# Fitting a minibinder to a Bacillales MpsC domain

Let me begin with a phenylalanine, the lone aromatic residue in a site otherwise made of aliphatic, polar and charged side chains and a pair of glycines. It belonged to our target, the Na+-translocating membrane potential-generating system MpsC domain-containing protein from Bacillales.

The target sequence: MDIEQFELELLNLINSFLKSVGGKGPKQTEVRLMGDTIVYILRGILTKREKTLIVNTEGRKMVLDARRSFMELVKERRNTEFEQFLGCKIVESYESWSLDDDSAVAVLLLDRAIFKKI

The starting minibinder, 78 residues long: MKKFKNPKSPAAQFMTIIIEALEAGNDELFKKAAKILIVIIPDEEKAKFRKENGVDFELTPEQSLEEQKELVRKFAKN

This is the structural model for those sequences.
């Protein structure tokens, strides 16, 4: 399997997982596998209620807090499902959300390179 | 013990976490899972969950923690 096909399958896994745990998948997903590091960018992630809440500072804090807690609660399941596809372990993960851009980014650090990093 | 229709749906899963947190007296977990259900889970998904499972209440951010716990407690007794 070449890296482009692997990234496409990983993209489908990301979308499927997010819909299964959250009820709504992103409108767009981009993923890159760079040796032992996965970066994925999601767009169109906010629900209608979240968009209503982020009009002020308290609502923005509430949404960011909820998104962080959400990932905390689903992280083990995410890692388990992703590791089964990847054939390696996720040793660290980082998530960040941009409410203004209706987007998120995740960085996953793996315990080994899947493809040779250039 | 009430078993949810479509127990793997996101709304059912977070309600299960909420009920388990209530039974364990884990207020921090209860608050986190309730906020996720309220804020993150789409309204359409929550409405379907309530209809399918005979849930006659809605958790809202305006409710206090004790109000939320009482609503869930009454439901969980069924």
């Amino acid at each position: 399997m070449d890296i482009e096909q692997f990234e496409l399958e990983l993209l489908n896994l990301i979308n499927s997982f997010l819909k299964s745990v959250g009820g709504k998948g992103p409108k767009q997903t981009e993923v890159r596998l760079m040796g032992d590091t996965i970066v994925y960018i999601l767009r169109g992630i906010l629900t209608k209620r979240e968009k209503t809440l982020i009009v002020n500072t308290e609502g923005r804090k509430m949404v960011l807090d909820a998104r962080r807690s959400f990932m905390e609660l689903v992280k083990e399941r995410r890692n388990t499902e992703f590791e089964q596809f990847l054939g390696c372990k996720i040793v660290e993960s980082y998530e960040s959300w941009s409410l203004d851009d209706d987007s998120a980014v995740a960085v996953l650090l793996l315990d080994r390179a899947i493809f040779k990093k250039i | 013990m009430k078993k949810f229709k479509n127990p793997k749906s996101p709304a059912a899963q977070f309600m299960t976490i909420i009920i388990e947190a209530l039974e364990a007296g884990n207020d921090e977990l209860f608050k986190k899972a309730a906020k996720i259900l309220i804020v993150i889970i789409p309204d359409e998904e929550k409405a379907k969950f309530r209809k399918e499972n005979g849930v006659d209440f809605e958790l809202t951010p305006e409710q206090s923690l004790e109000e939320q716990k009482e609503l869930v407690r009454k439901f969980a007794k069924n």

Every structure and outcome I describe was computed, and none was measured in an experiment. A script chose the mutations, always in the binder, and each variant was built on the running best and compared with it.

## Helix 2 and the surface around target Phe70

The first variant was Lys8Arg+Leu29Met, and the way I see it, that was a large loss for predicted binding. Binder Lys8, in a loop, had only grazed target Ser20, while Leu29, in helix 2, had rested on target Leu73. The variant could not be placed reliably on the target, so I cannot blame either mutation individually.

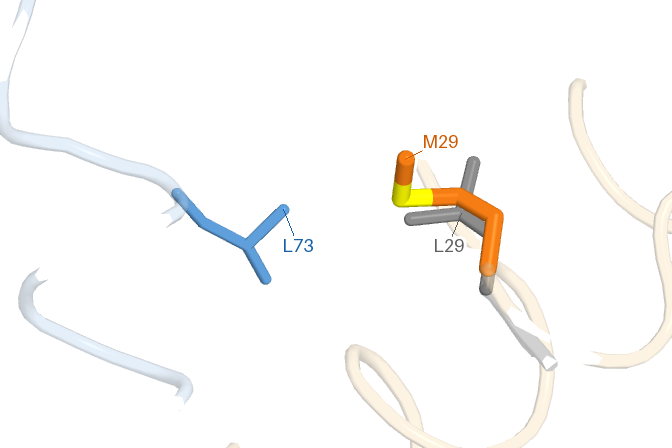
Leu29Met is shown beside target Leu73, with the old side chain in gray, the new one in orange and the target in blue. Here and below, any dashes link polar atoms that lie close in one sampled model; the text follows the consensus of the predictions, so the two can differ.

Ile40His, applied to the same starting design, yielded a far looser binder in the prediction. At the end of helix 2, Ile40 had lain against target Ala66 and Arg67, and with histidine no dependable complex emerged. I infer that a polar ring was a poor substitute for hydrocarbon there.

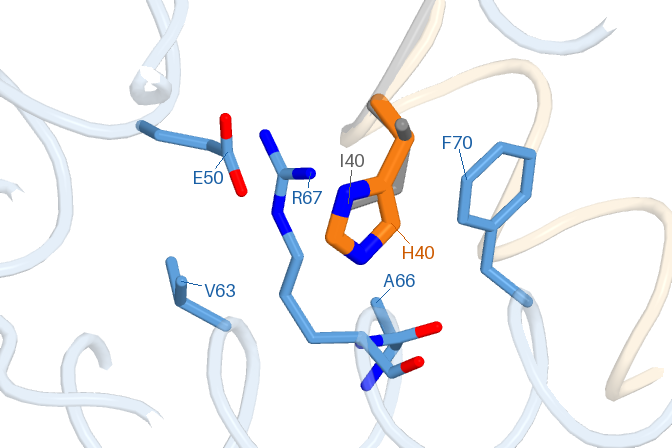
Ile40His is overlaid on the earlier design's pose, near target Ala66, Arg67 and Phe70.

For the Ile36Val variant, predicted affinity rose sharply, and it became the running best. Ile36, in helix 2, had touched target Ser69, Phe70 and Leu73. Valine, one carbon smaller, let go of Leu73 and kept the others. Binder Lys32 and Lys35 gained packing against target Glu72 and Asp65, respectively, while binder Leu29 eased off target Leu73 and binder Val39 off target Glu50. Perhaps the smaller side chain let the helix settle more comfortably.

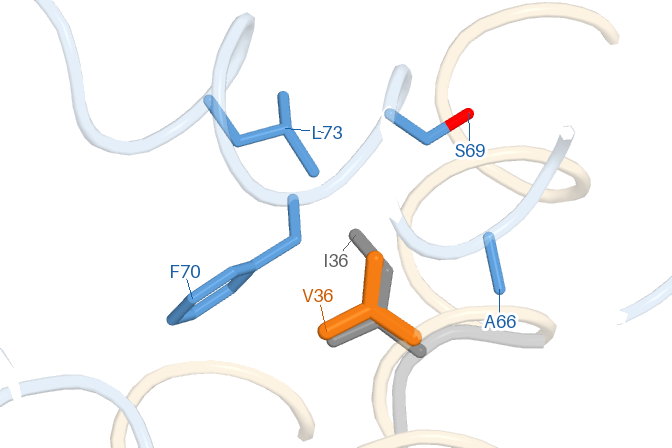
Ile36Val is shown with target Ala66, Ser69, Phe70 and Leu73.

## The end of helix 2 and the adjoining loop

With Val36 carried forward, Lys3Ile+Val39Ile was, as I read it, a heavy loss for computed binding. Binder Lys3, in a loop, had no lasting contact, whereas Val39, in helix 2, had nestled among target Leu53, Met62, Val63 and Ala66. The variant found no convincing position. I suspect crowding in that hydrophobic pocket, though the mutations were not separated.

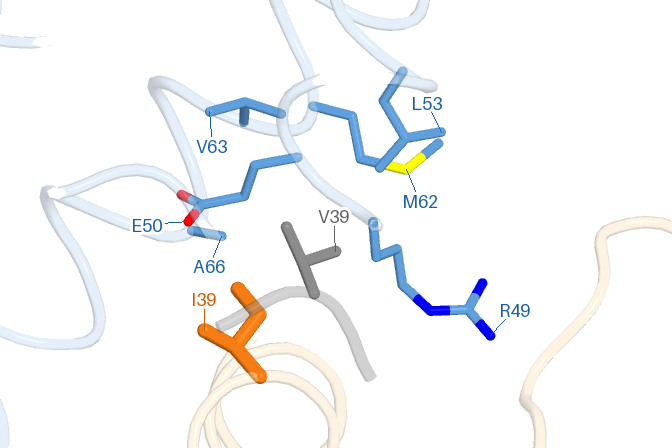
Val39Ile is overlaid on the earlier pose, among target Leu53, Met62, Val63 and Ala66.

Ile40Val+Ile41Leu yielded what was predicted to be a much looser binder. In the running best, binder Ile40 reached target Ala66, Arg67 and Phe70, and the binder's loop residue Ile41 covered target Gly22. After the mutations, the binding mode was uncertain. Both swaps preserved hydrophobic character, which suggested that side-chain shape mattered as well.

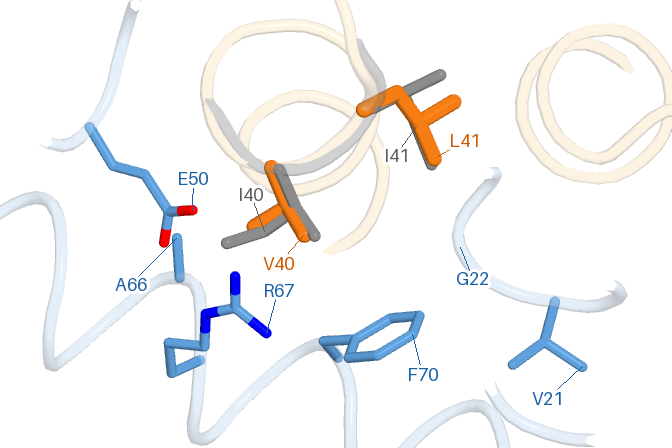
Ile40Val+Ile41Leu is overlaid on the earlier pose, with target Gly22, Ala66, Arg67 and Phe70.

For Val39Asp+Pro42His, modelled affinity fell steeply relative to the running best. Binder Val39 had occupied its hydrophobic pocket, and Pro42, in the loop, had sat on target Gly23. No trustworthy complex remained. Burying a carboxylate is generally costly because it must shed its water, but replacing the proline could also have contributed.

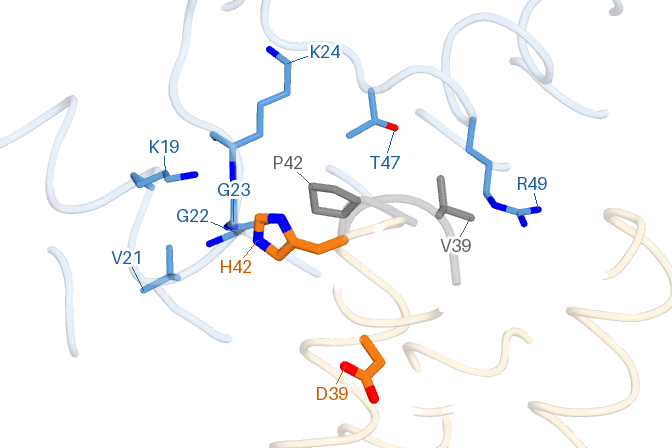
Val39Asp+Pro42His is overlaid on the earlier pose, near target Gly23, Thr47 and Arg49.

To my eye, Pro42His+Glu58Tyr was a major loss for predicted binding. Binder Pro42 had met target Gly23, and Glu58, in a later loop, had brushed target Arg49. Again the variant lacked a reliable placement. Both variants carrying His42 had now fared badly, which cast suspicion on it without isolating it.

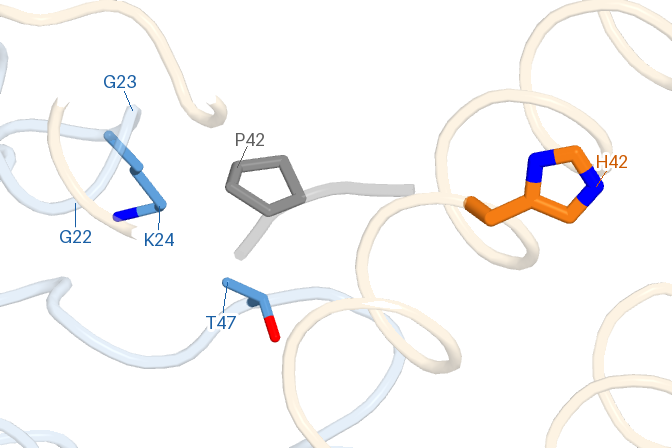
Pro42His is overlaid on the earlier pose, beside target Gly22, Gly23, Lys24 and Thr47.

## Helix 3 and target Arg49

Val39Leu+Asp43Trp, applied to the running best, yielded a looser binder in the model. Leu39 kept target Leu53, Met62 and Ala66, exchanged target Val63 for Arg49, and made a backbone hydrogen bond to target Thr47. In helix 3, Asp43 had formed a salt bridge with target Arg49, but tryptophan found no steady partner. Binder Ile38 also lost its backbone hydrogen bond to that arginine. Either the altered pocket fit or the missing polar contacts could have been responsible.

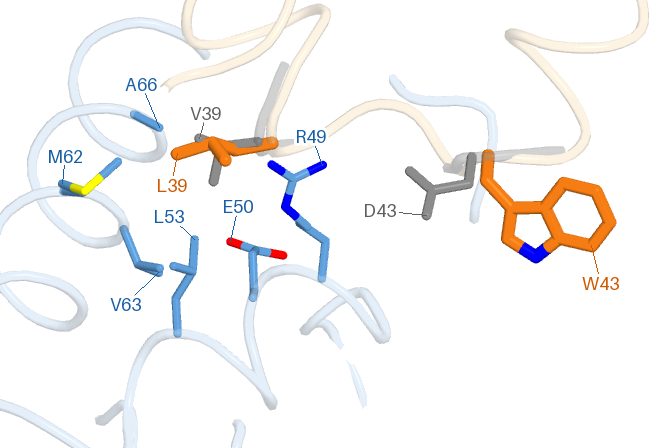
Val39Leu+Asp43Trp is shown with target Arg49, Leu53, Met62, Val63 and Ala66.

For Ile18Met+Lys46Ala, predicted affinity rose, and both mutations joined Val36 in the new running best. Position 18, in helix 1, had no stable target contact before or after. Lys46, in helix 3, had held a positive charge close to target Arg49, and alanine removed it without adding a contact. Relief of repulsion was the likeliest explanation, although I cannot exclude an indirect effect of Met18.

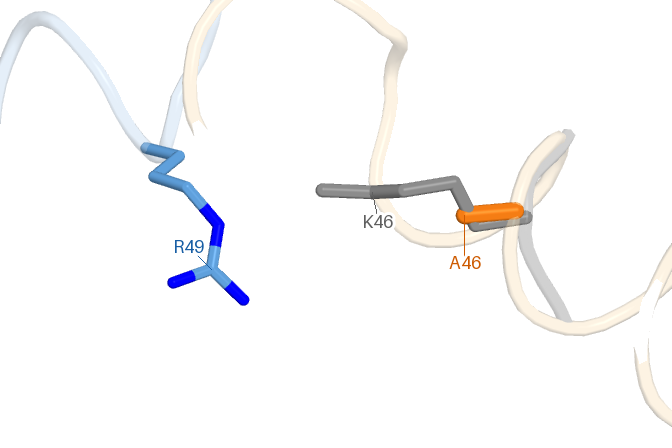
Lys46Ala is shown beside target Arg49.

## The rim and outer surface

The way I see it, Gln13Met+Pro61Val was a non-event for predicted binding, and it was not kept. In helix 1, Gln13 had hydrogen-bonded to target Arg77, whereas methionine leaned on target Val21. The binder's loop position 61 touched target Met62 as either proline or valine, and binder Pro42 picked up target Thr47. Gains and losses may simply have cancelled.

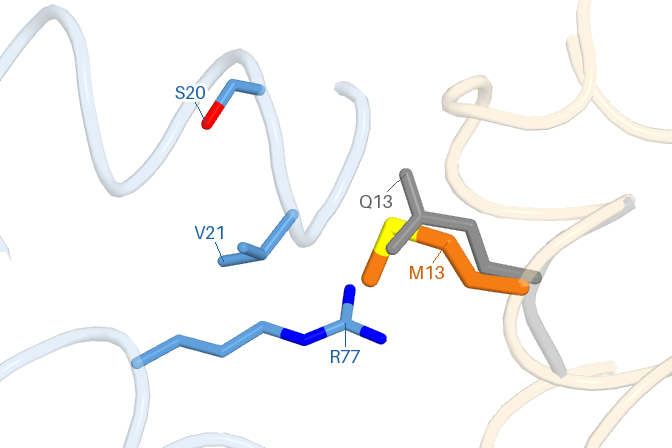
Gln13Met is shown with target Ser20, Val21 and Arg77.

Leu29Phe yielded a binder expected to hold the target more loosely. Leu29, in helix 2, had been skimming target Leu73, and the larger ring made no consistent contact at all. So small a change in contacts did not really explain the result.

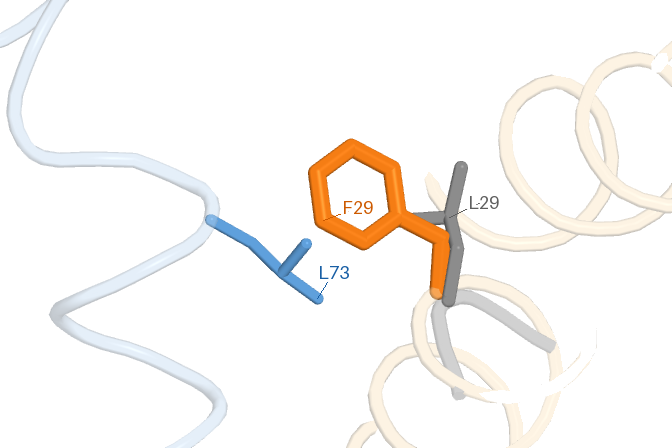
Leu29Phe is shown near target Leu73.

For Lys77Phe, computed affinity stayed about level, and the running best was unchanged. Neither side chain at this position in the binder's helix 4 engaged the target, so the added aromatic surface presumably had nothing to bind against.

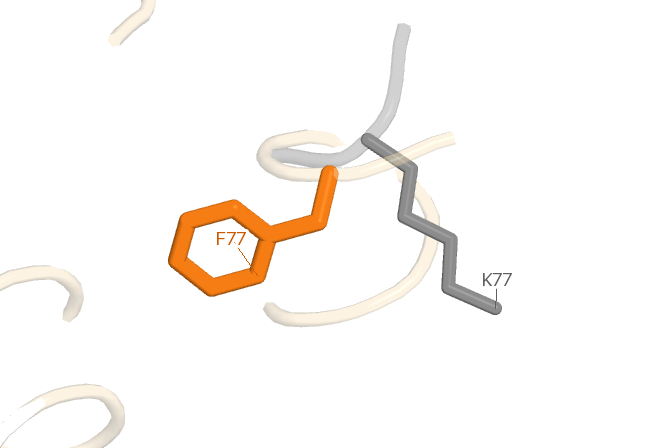
Lys77Phe is shown with no target residue near enough to draw.

## Along helix 2 and its neighbors

I read Ile40Glu as a large loss for predicted binding. Binder Ile40 had fitted against target Ala66, Arg67 and Phe70, and glutamate left no credible bound arrangement. You might have expected a salt bridge with the arginine. Taken with the histidine result, however, this suggested a position that needed nonpolar packing, to which an arginine's hydrocarbon stem can contribute.

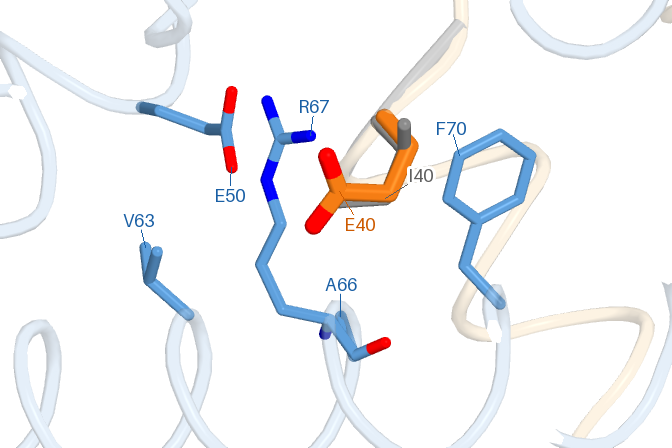
Ile40Glu is overlaid on the earlier pose, near target Glu50, Ala66, Arg67 and Phe70.

Val36Pro+Pro61Lys yielded a far looser binder in the computation. Binder Val36 had pressed on target Ser69 and Phe70, and binder Pro61 on target Met62. The variant had no well-defined placement. Proline lacks the backbone amide hydrogen that a helix relies on, so it may have distorted helix 2, though the lysine's share remained unknown.

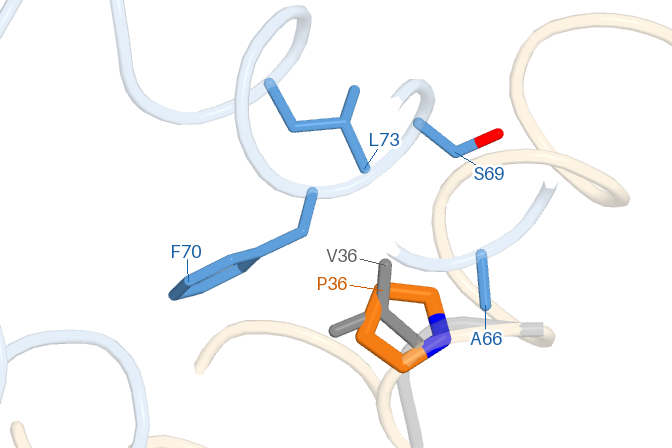
Val36Pro is overlaid on the earlier pose, with target Ala66, Ser69, Phe70 and Leu73.

For Leu29Tyr+Asp43Leu, predicted affinity fell. Binder Leu29 had grazed target Leu73, and tyrosine made only glancing contact with that residue and target Glu72. Leu43 lay against target Arg49 but could not reproduce aspartate's salt bridge. Elsewhere, binder Gln13 gained a hydrogen bond to the backbone of target Ser20, and binder Ile40 slipped off target Phe70. Both variants lacking Asp43 had lost ground, which hinted that its charge helped, though each carried another mutation.

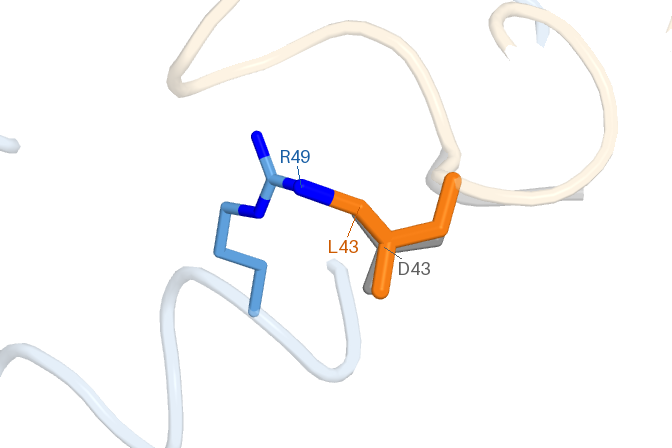
Asp43Leu is shown beside target Arg49.

Ile41Leu alone was, in my view, a loss for modelled binding. Either isomer at this loop position covered target Gly22. With leucine, binder Ile40 gained a backbone hydrogen bond to target Thr47 and binder Pro42 met the same threonine, but binder Val39 parted from target Leu53. I infer that the loop shifted at the pocket's expense. The drop was milder than with Ile40Val+Ile41Leu, suggesting that Val40 had added harm, although the backgrounds differed.

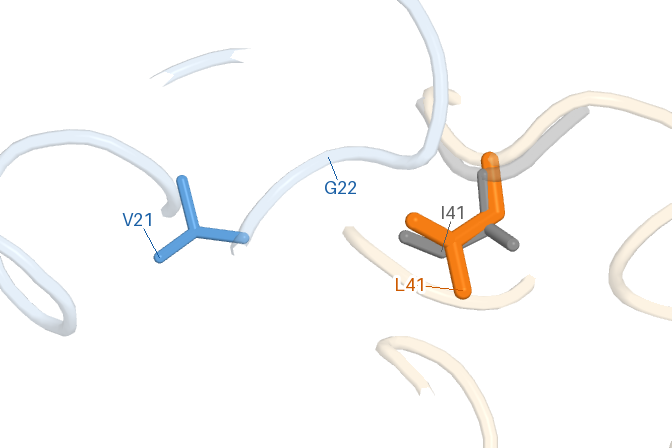
Ile41Leu is shown with target Val21 and Gly22.

## The interface as a whole

The best design overall was Ile18Met+Ile36Val+Lys46Ala. It had a confidently modelled interface and was predicted to bind far better than the start.

Its sequence: MKKFKNPKSPAAQFMTIMIEALEAGNDELFKKAAKVLIVIIPDEEAAKFRKENGVDFELTPEQSLEEQKELVRKFAKN

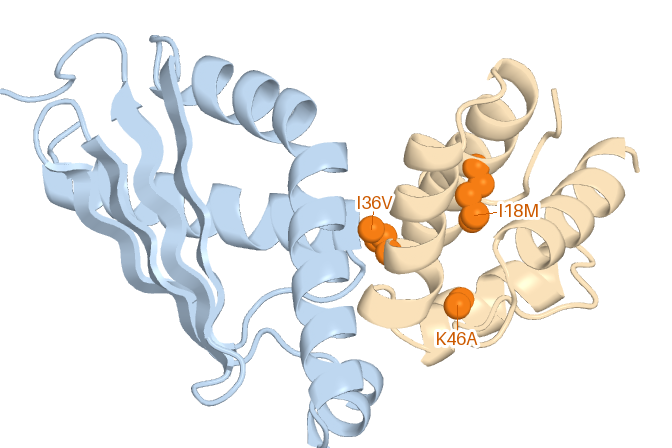
The whole final complex is shown with the target in pale blue, the binder in pale orange and the Ile18Met+Ile36Val+Lys46Ala side chains as orange spheres.

So what did this target want? The predictions favored closely fitted aliphatic side chains on the binder's helix 2: Val36 against target Ser69 and Phe70, Val39 among target Leu53, Met62, Val63 and Ala66, and Ile40 against target Ala66, Arg67 and Phe70. They also favored keeping binder Ile41 and Pro42 over target Gly22 and Gly23. Binder Phe14 met target Phe70 and Leu73, and binder Lys32 and Lys35 paired with target Glu72 and Asp65, but those positions were never varied.

Around target Arg49, the favored design offered acidic partners, binder Asp43 and Glu58, with a small neutral residue at 46. The things to avoid, by these predictions, were polar or charged residues at binder position 40, leucine at 41 and an aromatic ring at 29. On the less certain evidence of paired mutations, I would add extra bulk or charge at 39, proline at 36, histidine at 42 and a positive charge beside target Arg49.